A tryptophan, with its broad, flat ring, sits on one of the helices of our target, an ANR family transcriptional regulator from Pectobacterium. Further along that helix come a leucine, a phenylalanine and another tryptophan, with charged residues among them. We approach this surface with a helical minibinder of 93 residues.

Here is the target: MYLGVKINTAYLTAANHAAEYERARDFTQAKMMWLAALRHANTKDSGWCELRAEFCEKWVNKIEVTNG

And here is our starting binder: SDDEEELGELFEELGDLFLEAIQEAAEKGEDPDELSKIANKVMKVGNTVLDVPDGSVDESLIEALDFDEEEEKKLSPEILETLKKVKKILKKR

Backbone model:
């Protein structure tokens, strides 16, 4: 078999940076990094990037909207 | 609420766990296509749950997290455990 799946280093680097921002609770930067990862994503990974960027946007809005 | 915050945190963790699993599959030269499909389905549920904060959870959302044996074989024990926690919270509502 071919080596199966080519490793998309540019995508994984950006996606792991996004995950690091998520762990640091910086969902604004995480969203931006998921959108950056989208630039390197194949069709399969682009869906994930969009879903995680959406998650980051919704989640930050929930935790930041504590003042009203 | 505490449940909404816990759900958000569980979906954060699922995101991290799925990314790790997809990266591991890619590093082994495996095709992560089926794992990616499962991950996307889970995250669609998560984004929908965040849109419905009052606990009006549609039963179809809980059912979307029910995977067959073939799909579960592709999931790490950590992912399976986290999904159980999510479903438990959603069923309380």
């Amino acid at each position: 078999m071919y080596l199966g799946v080519k490793i998309n280093t540019a995508y994984l680097t950006a996606a792991n940076h996004a995950a690091e921002y998520e762990r640091a609770r910086d969902f604004t930067q995480a969203k931006m990094m998921w959108l950056a990862a989208l630039r390197h994503a194949n069709t399969k990974d682009s869906g994930w990037c969009e879903l995680r960027a959406e998650f980051c946007e919704k989640w930050v809005n929930k935790i930041e909207v504590t003042n009203g | 609420s505490d449940d909404e915050e816990e759900l958000g945190e569980l979906f954060e963790e699922l995101g991290d766990l799925f990314l790790e699993a997809i990266q591991e599959a890619a590093e082994k030269g495996e095709d992560p296509d089926e794992l990616s499909k499962i991950a996307n389905k889970v995250m669609k549920v998560g984004n929908t749950v965040l849109d419905v904060p009052d606990g009006s959870v549609d039963e179809s959302l809980i059912e979307a997290l029910d995977f067959d044996e073939e799909e579960e074989k592709k999931l790490s024990p950590e992912i399976l455990e986290t999904l159980k926690k999510v479903k438990k919270i959603l069923k309380k509502r």

The structures are all models, and every effect on binding is computed from them rather than measured. Names like W48, our tryptophan, refer to the target, while binder residues go by position. At the start, the binder's first two helices lie across W48, L51, F55 and W59, with salt bridges to R23, R25, K44 and K58.

We begin with G to F at position 8, where the glycine only grazes F55 and W59. Predicted affinity increases. The new ring lies against F55, K58, W59 and K62, probably filling space that glycine left empty. This becomes the running best.

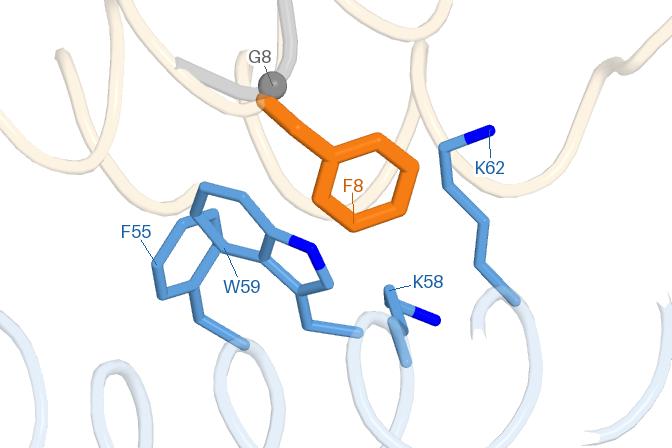
G to F at position 8 beside F55, K58, W59 and K62, with the old side chain gray, the new one orange and target residues blue. Here and below, any dashes link polar atoms that lie close in one sampled model; the text counts only contacts that most of the models share.

Next come F to Y at position 8, on that same patch, and G to D at position 15, where glycine just reaches W48 and R52. The predicted loss is large, and no reliable binding pose emerges. Aspartate may be crowded where glycine fits, but we cannot separate the two substitutions. We keep the running best.

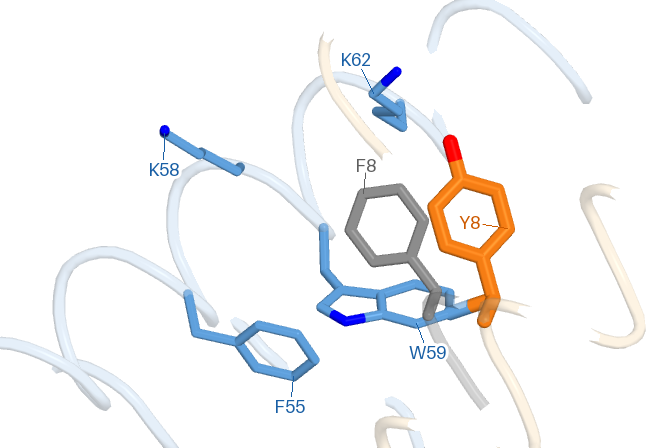
F to Y at position 8, with F55, K58, W59 and K62.

Now consider M to Q at position 43, where methionine rests on W48, L51, R52 and F55. This is predicted to be neutral. Glutamine gives up F55 but hydrogen-bonds to R52, perhaps an even trade. Methionine stays.

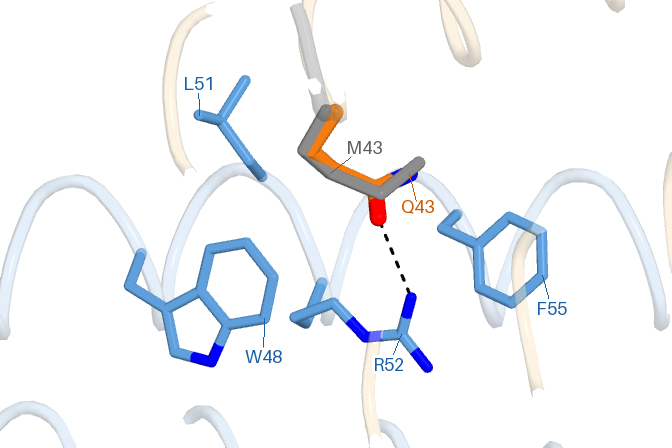
M to Q at position 43, with W48, L51, R52 and F55.

The next design combines E to D at position 5, P to T at position 32 and N to K at position 40. The glutamate touches K62, the proline has no steady partner, and the asparagine meets W48 and L51. Together they are predicted to be beneficial, and all carry forward. Aspartate forms a salt bridge with K62, lysine lies along G47 and W48, and threonine makes no lasting contact. Either the charge pair or the new packing could account for the gain.

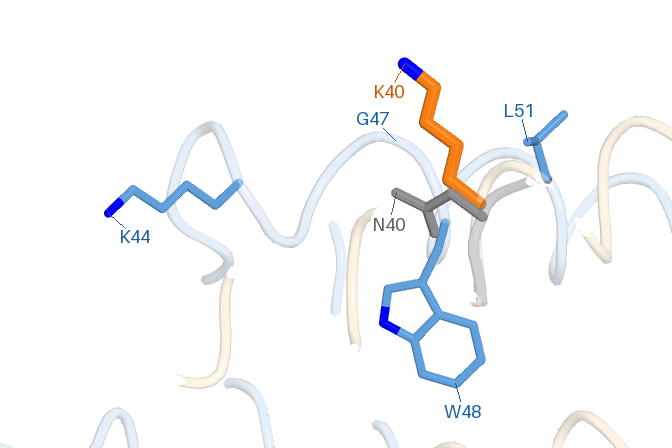
N to K at position 40, with K44, G47, W48 and L51.

We then try F to Y at position 8, E to R at position 20, I to L at position 22 and V to A at position 86. The phenylalanine covers its usual patch, the isoleucine touches W48, and the other two have no regular target contact. The design is predicted to bind better and becomes the running best. The contacts hardly explain why: tyrosine keeps the same partners, leucine loses W48, alanine touches nothing, and arginine sits near the like-charged R23. Since tyrosine is tolerated here, suspicion for the earlier loss shifts toward aspartate at position 15.

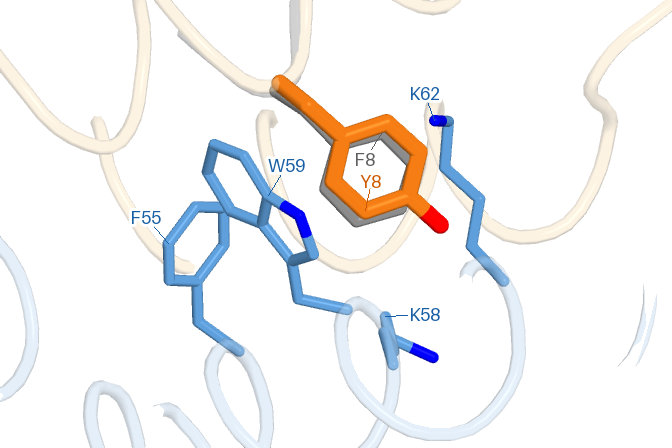
F to Y at position 8, with F55, K58, W59 and K62.

What about G to S at position 15, close to W48 and R52, with K to E at position 40? That lysine now lies on K44, G47 and L51 and hydrogen-bonds to the K44 backbone. Predicted affinity decreases sharply, so neither is kept. Serine hydrogen-bonds to R52, but the backbone at position 11 loses its own bond to that arginine, and glutamate lets go of K44. Even a small side chain at position 15 may disturb the fit, though the charge reversal could also be responsible.

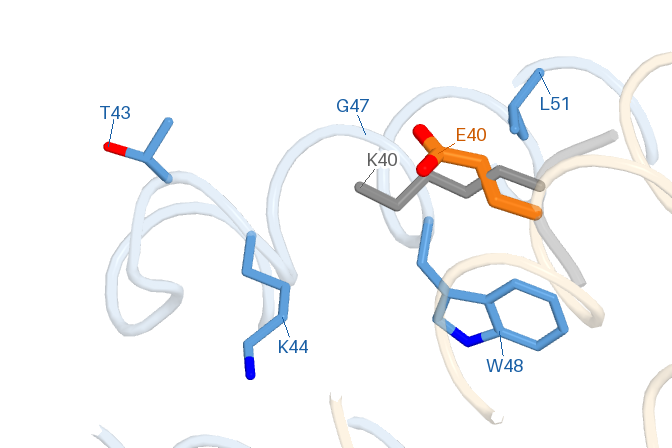
K to E at position 40, with T43, K44, G47, W48 and L51.

Now we make Y to R at position 8, where the ring spans F55, K58, W59 and K62, and K to L at position 44, which touches L51. The prediction is a loss, and we discard both. Leucine keeps L51, but arginine holds only W59 and K62, and positions 11 and 43 also lose F55. A flexible, positive side chain seems a poor replacement for a ring beside two target lysines.

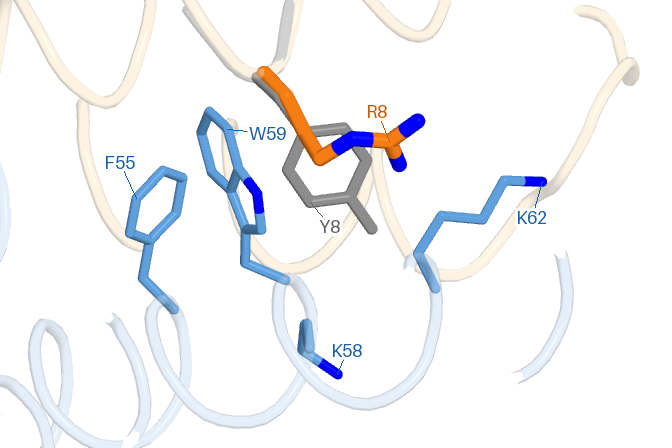
Y to R at position 8, with F55, K58, W59 and K62.

The following design has Y to H at position 8, S to A at position 36, A to S at position 39 and N to Y at position 47. The tyrosine occupies its familiar patch, the serine touches K44 and the alanine W48. The asparagine lies on E54, F55 and K58, hydrogen-bonding to E54 and the L51 backbone. This set is predicted to be strongly deleterious and is dropped. There is no trustworthy pose to inspect, although a bulky ring at position 47 could plausibly disrupt those hydrogen bonds.

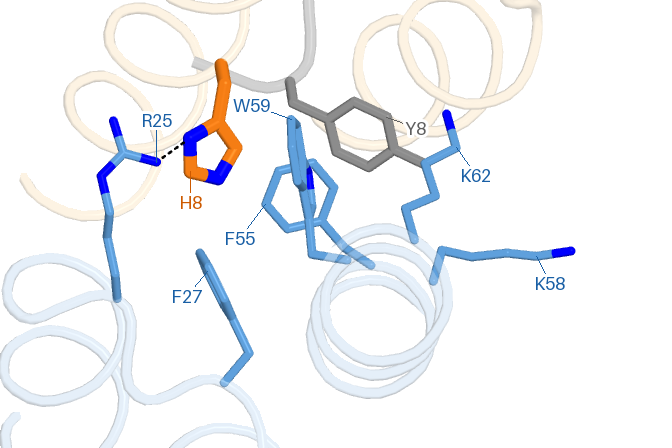
Y to H at position 8, with R25, F27, F55, K58, W59 and K62.

Next are E to R at position 9, E to H at position 12 and S to N at position 36, beside K44. Both glutamates pair with R25 and touch W59, and the one at position 12 also meets E22, F27 and F55. The design is predicted to bind much worse, and we leave it. Asparagine keeps K44, but arginine scarcely reaches W59 and histidine retains only E22 and F55. Removing both negative partners of R25, and making one positive, is a likely cause.

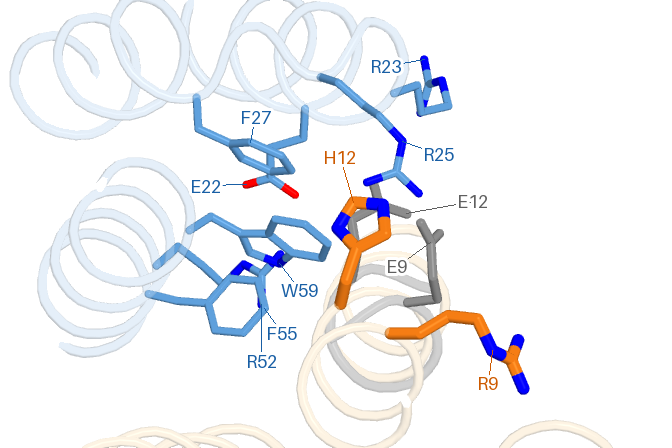
E to H at position 12 and E to R at position 9, with E22, R23, R25, F27, R52, F55 and W59.

Then we take E to F at position 9, K to L at position 40 and N to D at position 47. The old residues bond to R25, to the K44 backbone, and to E54 and the L51 backbone, respectively. We get a large predicted loss and no dependable pose, so the running best stands. Three polar anchors change at once, and aspartate would put a negative charge beside E54, but the cause remains uncertain.

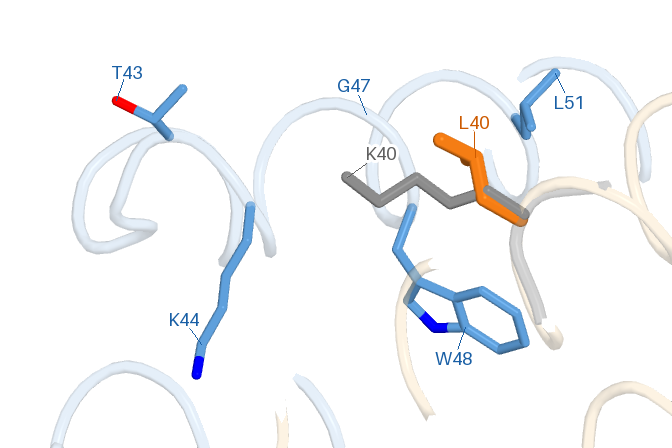
K to L at position 40, with T43, K44, G47, W48 and L51.

Now try E to Y at position 9, which pairs with R25 and touches W59, and L to Q at position 19, which rests on A15 and W34. The result is a predicted gain, and both enter the running best. Tyrosine keeps W59 without the salt bridge, while the glutamate at position 12 now pairs with R52. Glutamine stays against W34 and hydrogen-bonds to W48. Tryptophan's ring carries an NH group, so an amide may offer it something leucine cannot.

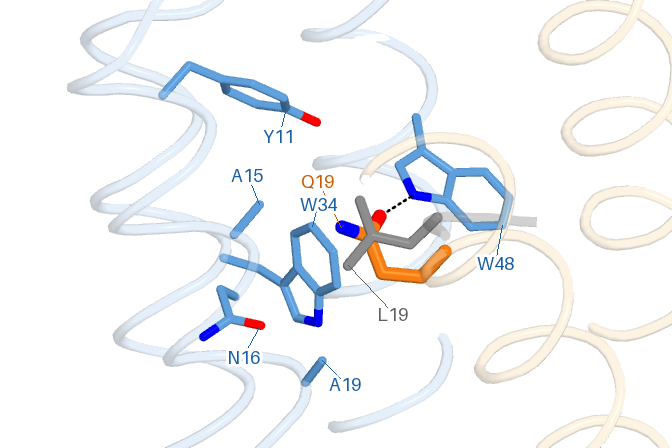
L to Q at position 19, with Y11, A15, N16, A19, W34 and W48.

The next design brings F to L at position 18, A to P at position 26, E to S at position 27 and D to E at position 33. In order, the originals rest on W48, touch L12, brush I7 and L12, and pair with K44. Predicted affinity decreases, and none is retained. Leucine still meets W48, but proline and serine have no stable partners, and the salt bridge goes. Proline may also distort the binder's first helix.

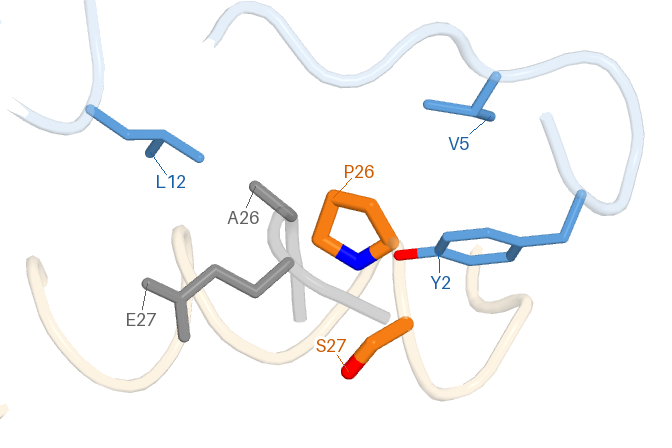
A to P at position 26 and E to S at position 27, with Y2, V5 and L12.

Consider E to Q at position 12, D to E at position 16, F to K at position 18 and R to S at position 20. The glutamate pairs with R52 and the aspartate with R23, the phenylalanine lies on W48, and the arginine is near R23. This is predicted to be highly deleterious, so we set it aside. Position 16 keeps its salt bridge and serine makes no contact. Glutamine trades the R52 charge pair for hydrogen bonds, and lysine replaces a ring against W48; either could be costly.

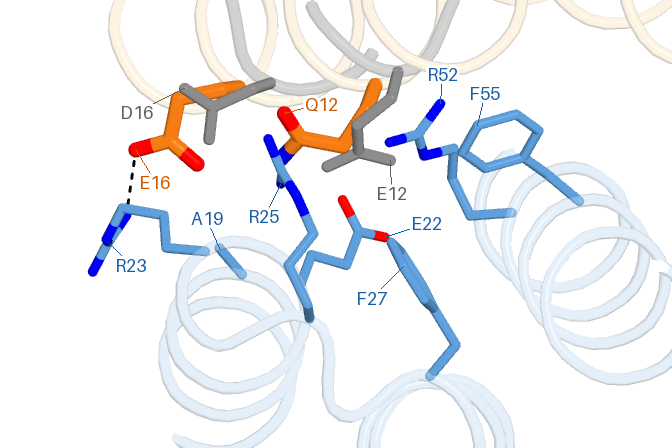
E to Q at position 12 and D to E at position 16, with A19, E22, R23, R25, F27, R52 and F55.

We move to Q to Y at position 19, A to I at position 26, G to D at position 29 and K to R at position 40. Glutamine holds W34 and W48, alanine touches L12, glycine has no steady partner, and lysine meets K44, G47, W48 and L51. The design is predicted to bind worse and is not kept. Tyrosine adds A15, N16 and A19, yet the hydrogen bonds to W48 and K44 disappear, along with contact to L12 and the R52 salt bridge. The bulkier residues may be nudging the first helix out of place.

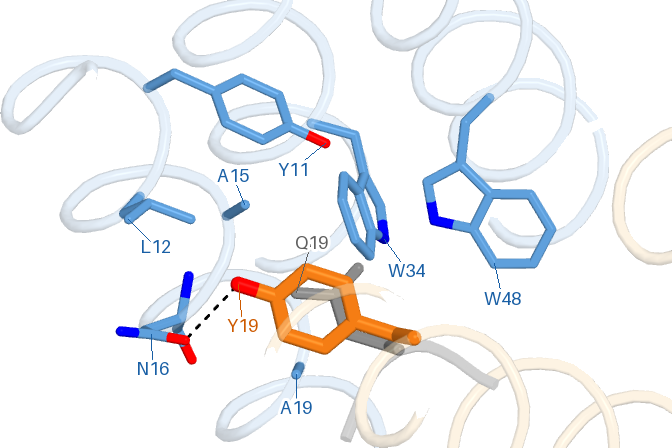
Q to Y at position 19, with Y11, L12, A15, N16, A19, W34 and W48.

Now we restore two earlier residues, with Y to F at position 8 and Y to E at position 9. Both tyrosines touch W59, and the first also meets K58 and K62. Predicted affinity is essentially unchanged, and the tyrosines stay. Phenylalanine picks up F55, and glutamate regains R25. This suggests that either ring serves at position 8, and that glutamine at position 19 supplied the earlier gain.

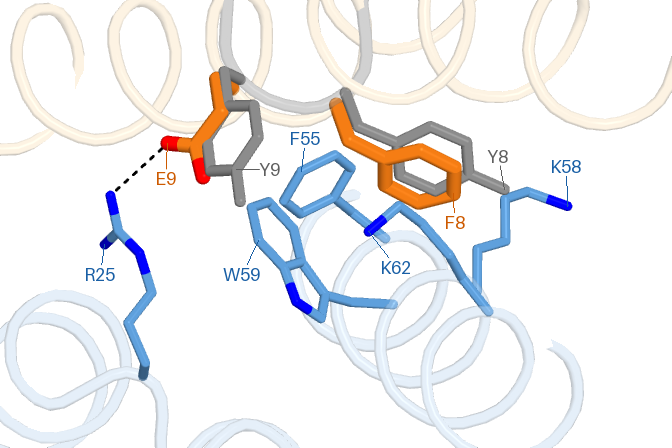
Y to F at position 8 and Y to E at position 9, with R25, F55, K58, W59 and K62.

Next come E to M at position 12, F to N at position 18, L to A at position 22 and A to L at position 26. The glutamate pairs with R52, the phenylalanine and leucine flank W48, and the alanine touches L12. A steep loss is predicted, and the running best holds. Methionine keeps the packing without the charge, asparagine offers W48 less surface, alanine no longer reaches it, and the new leucine only skims L3 and L12. Two important regions probably weaken together.

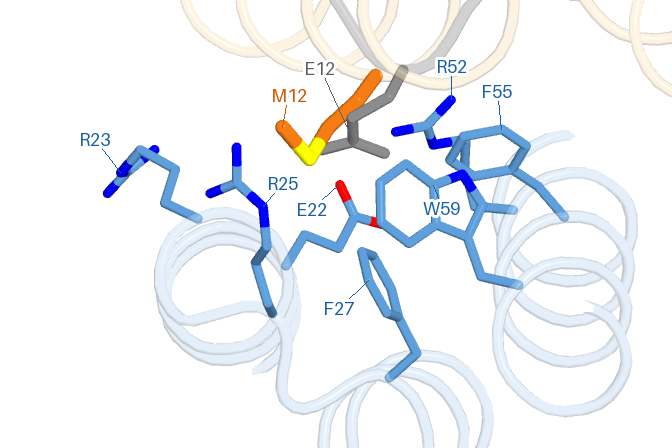
E to M at position 12, with E22, R23, R25, F27, R52, F55 and W59.

Here is D to E at position 33 alone, where aspartate pairs with K44. The substitution is predicted to be neutral, and we keep aspartate. Glutamate hardly reaches K44, so this bridge seems dispensable, and the earlier loss involving it probably came from position 18, 26 or 27.

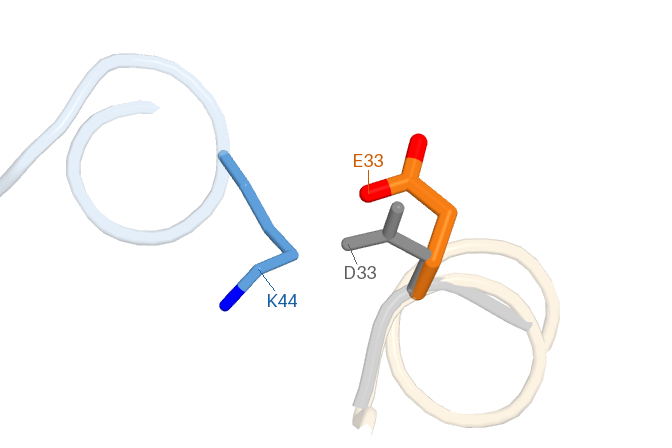
D to E at position 33, with K44.

Now take E to D at position 12, Q to F at position 19 and D to K at position 58. Glutamate lies on E22, F27 and F55 and pairs with R52, glutamine holds W34 and W48, and the aspartate has no steady target contact. The combination is predicted to be deleterious and is dropped. The shorter acid pairs with R25 and R52 but loses its packing on E22 and F27. Phenylalanine touches more residues but cannot hydrogen-bond to W48, and lysine touches none. Reach and polar fit may matter more than added bulk.

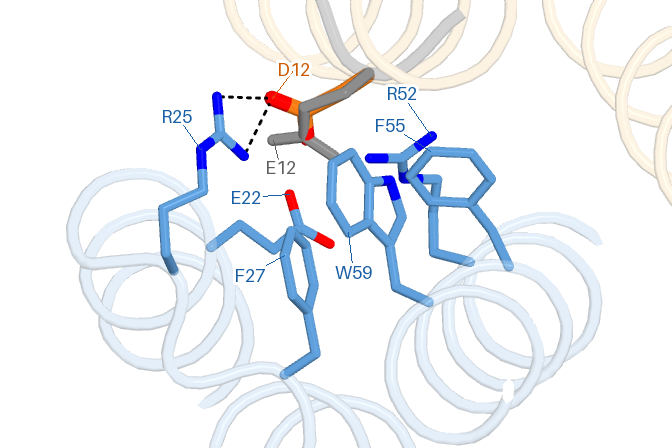
E to D at position 12, with E22, R25, F27, R52, F55 and W59.

The best design overall is the one that introduced tyrosine at position 9 and glutamine at position 19. It is predicted to bind far better than the start, with a confidently modelled interface.

Its sequence is: SDDEDELYYLFEELGDLFQRALQEAAEKGEDTDELSKIAKKVMKVGNTVLDVPDGSVDESLIEALDFDEEEEKKLSPEILETLKKAKKILKKR

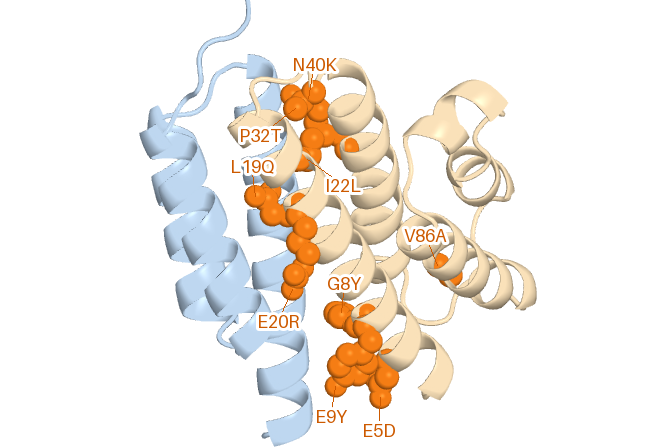
The whole final complex, with the target pale blue, the binder pale orange and side chains that differ from the start as orange spheres.

So what does this target want? The predictions favor a large aromatic ring, F or Y, at position 8, against W59, K58 and K62. Around W48, they favor glutamine's hydrogen bond from position 19, hydrophobic cover from positions 18 and 22, and lysine at position 40. They favor glutamate at position 12, with both the charge for a target arginine and the length to reach F27. Acids at positions 5 and 16 meet K62 and R23, and asparagine at position 47 bonds to the L51 backbone. There is latitude for Y or E at position 9, D or E at position 33, and M or Q at position 43.

The warnings are less certain, because they come from combined substitutions. Still, the predictions favor leaving glycine at position 15 and alanine at position 26, and avoiding an uncharged residue at position 12, a ring at position 19, or the loss of the large ring at position 8 or 18.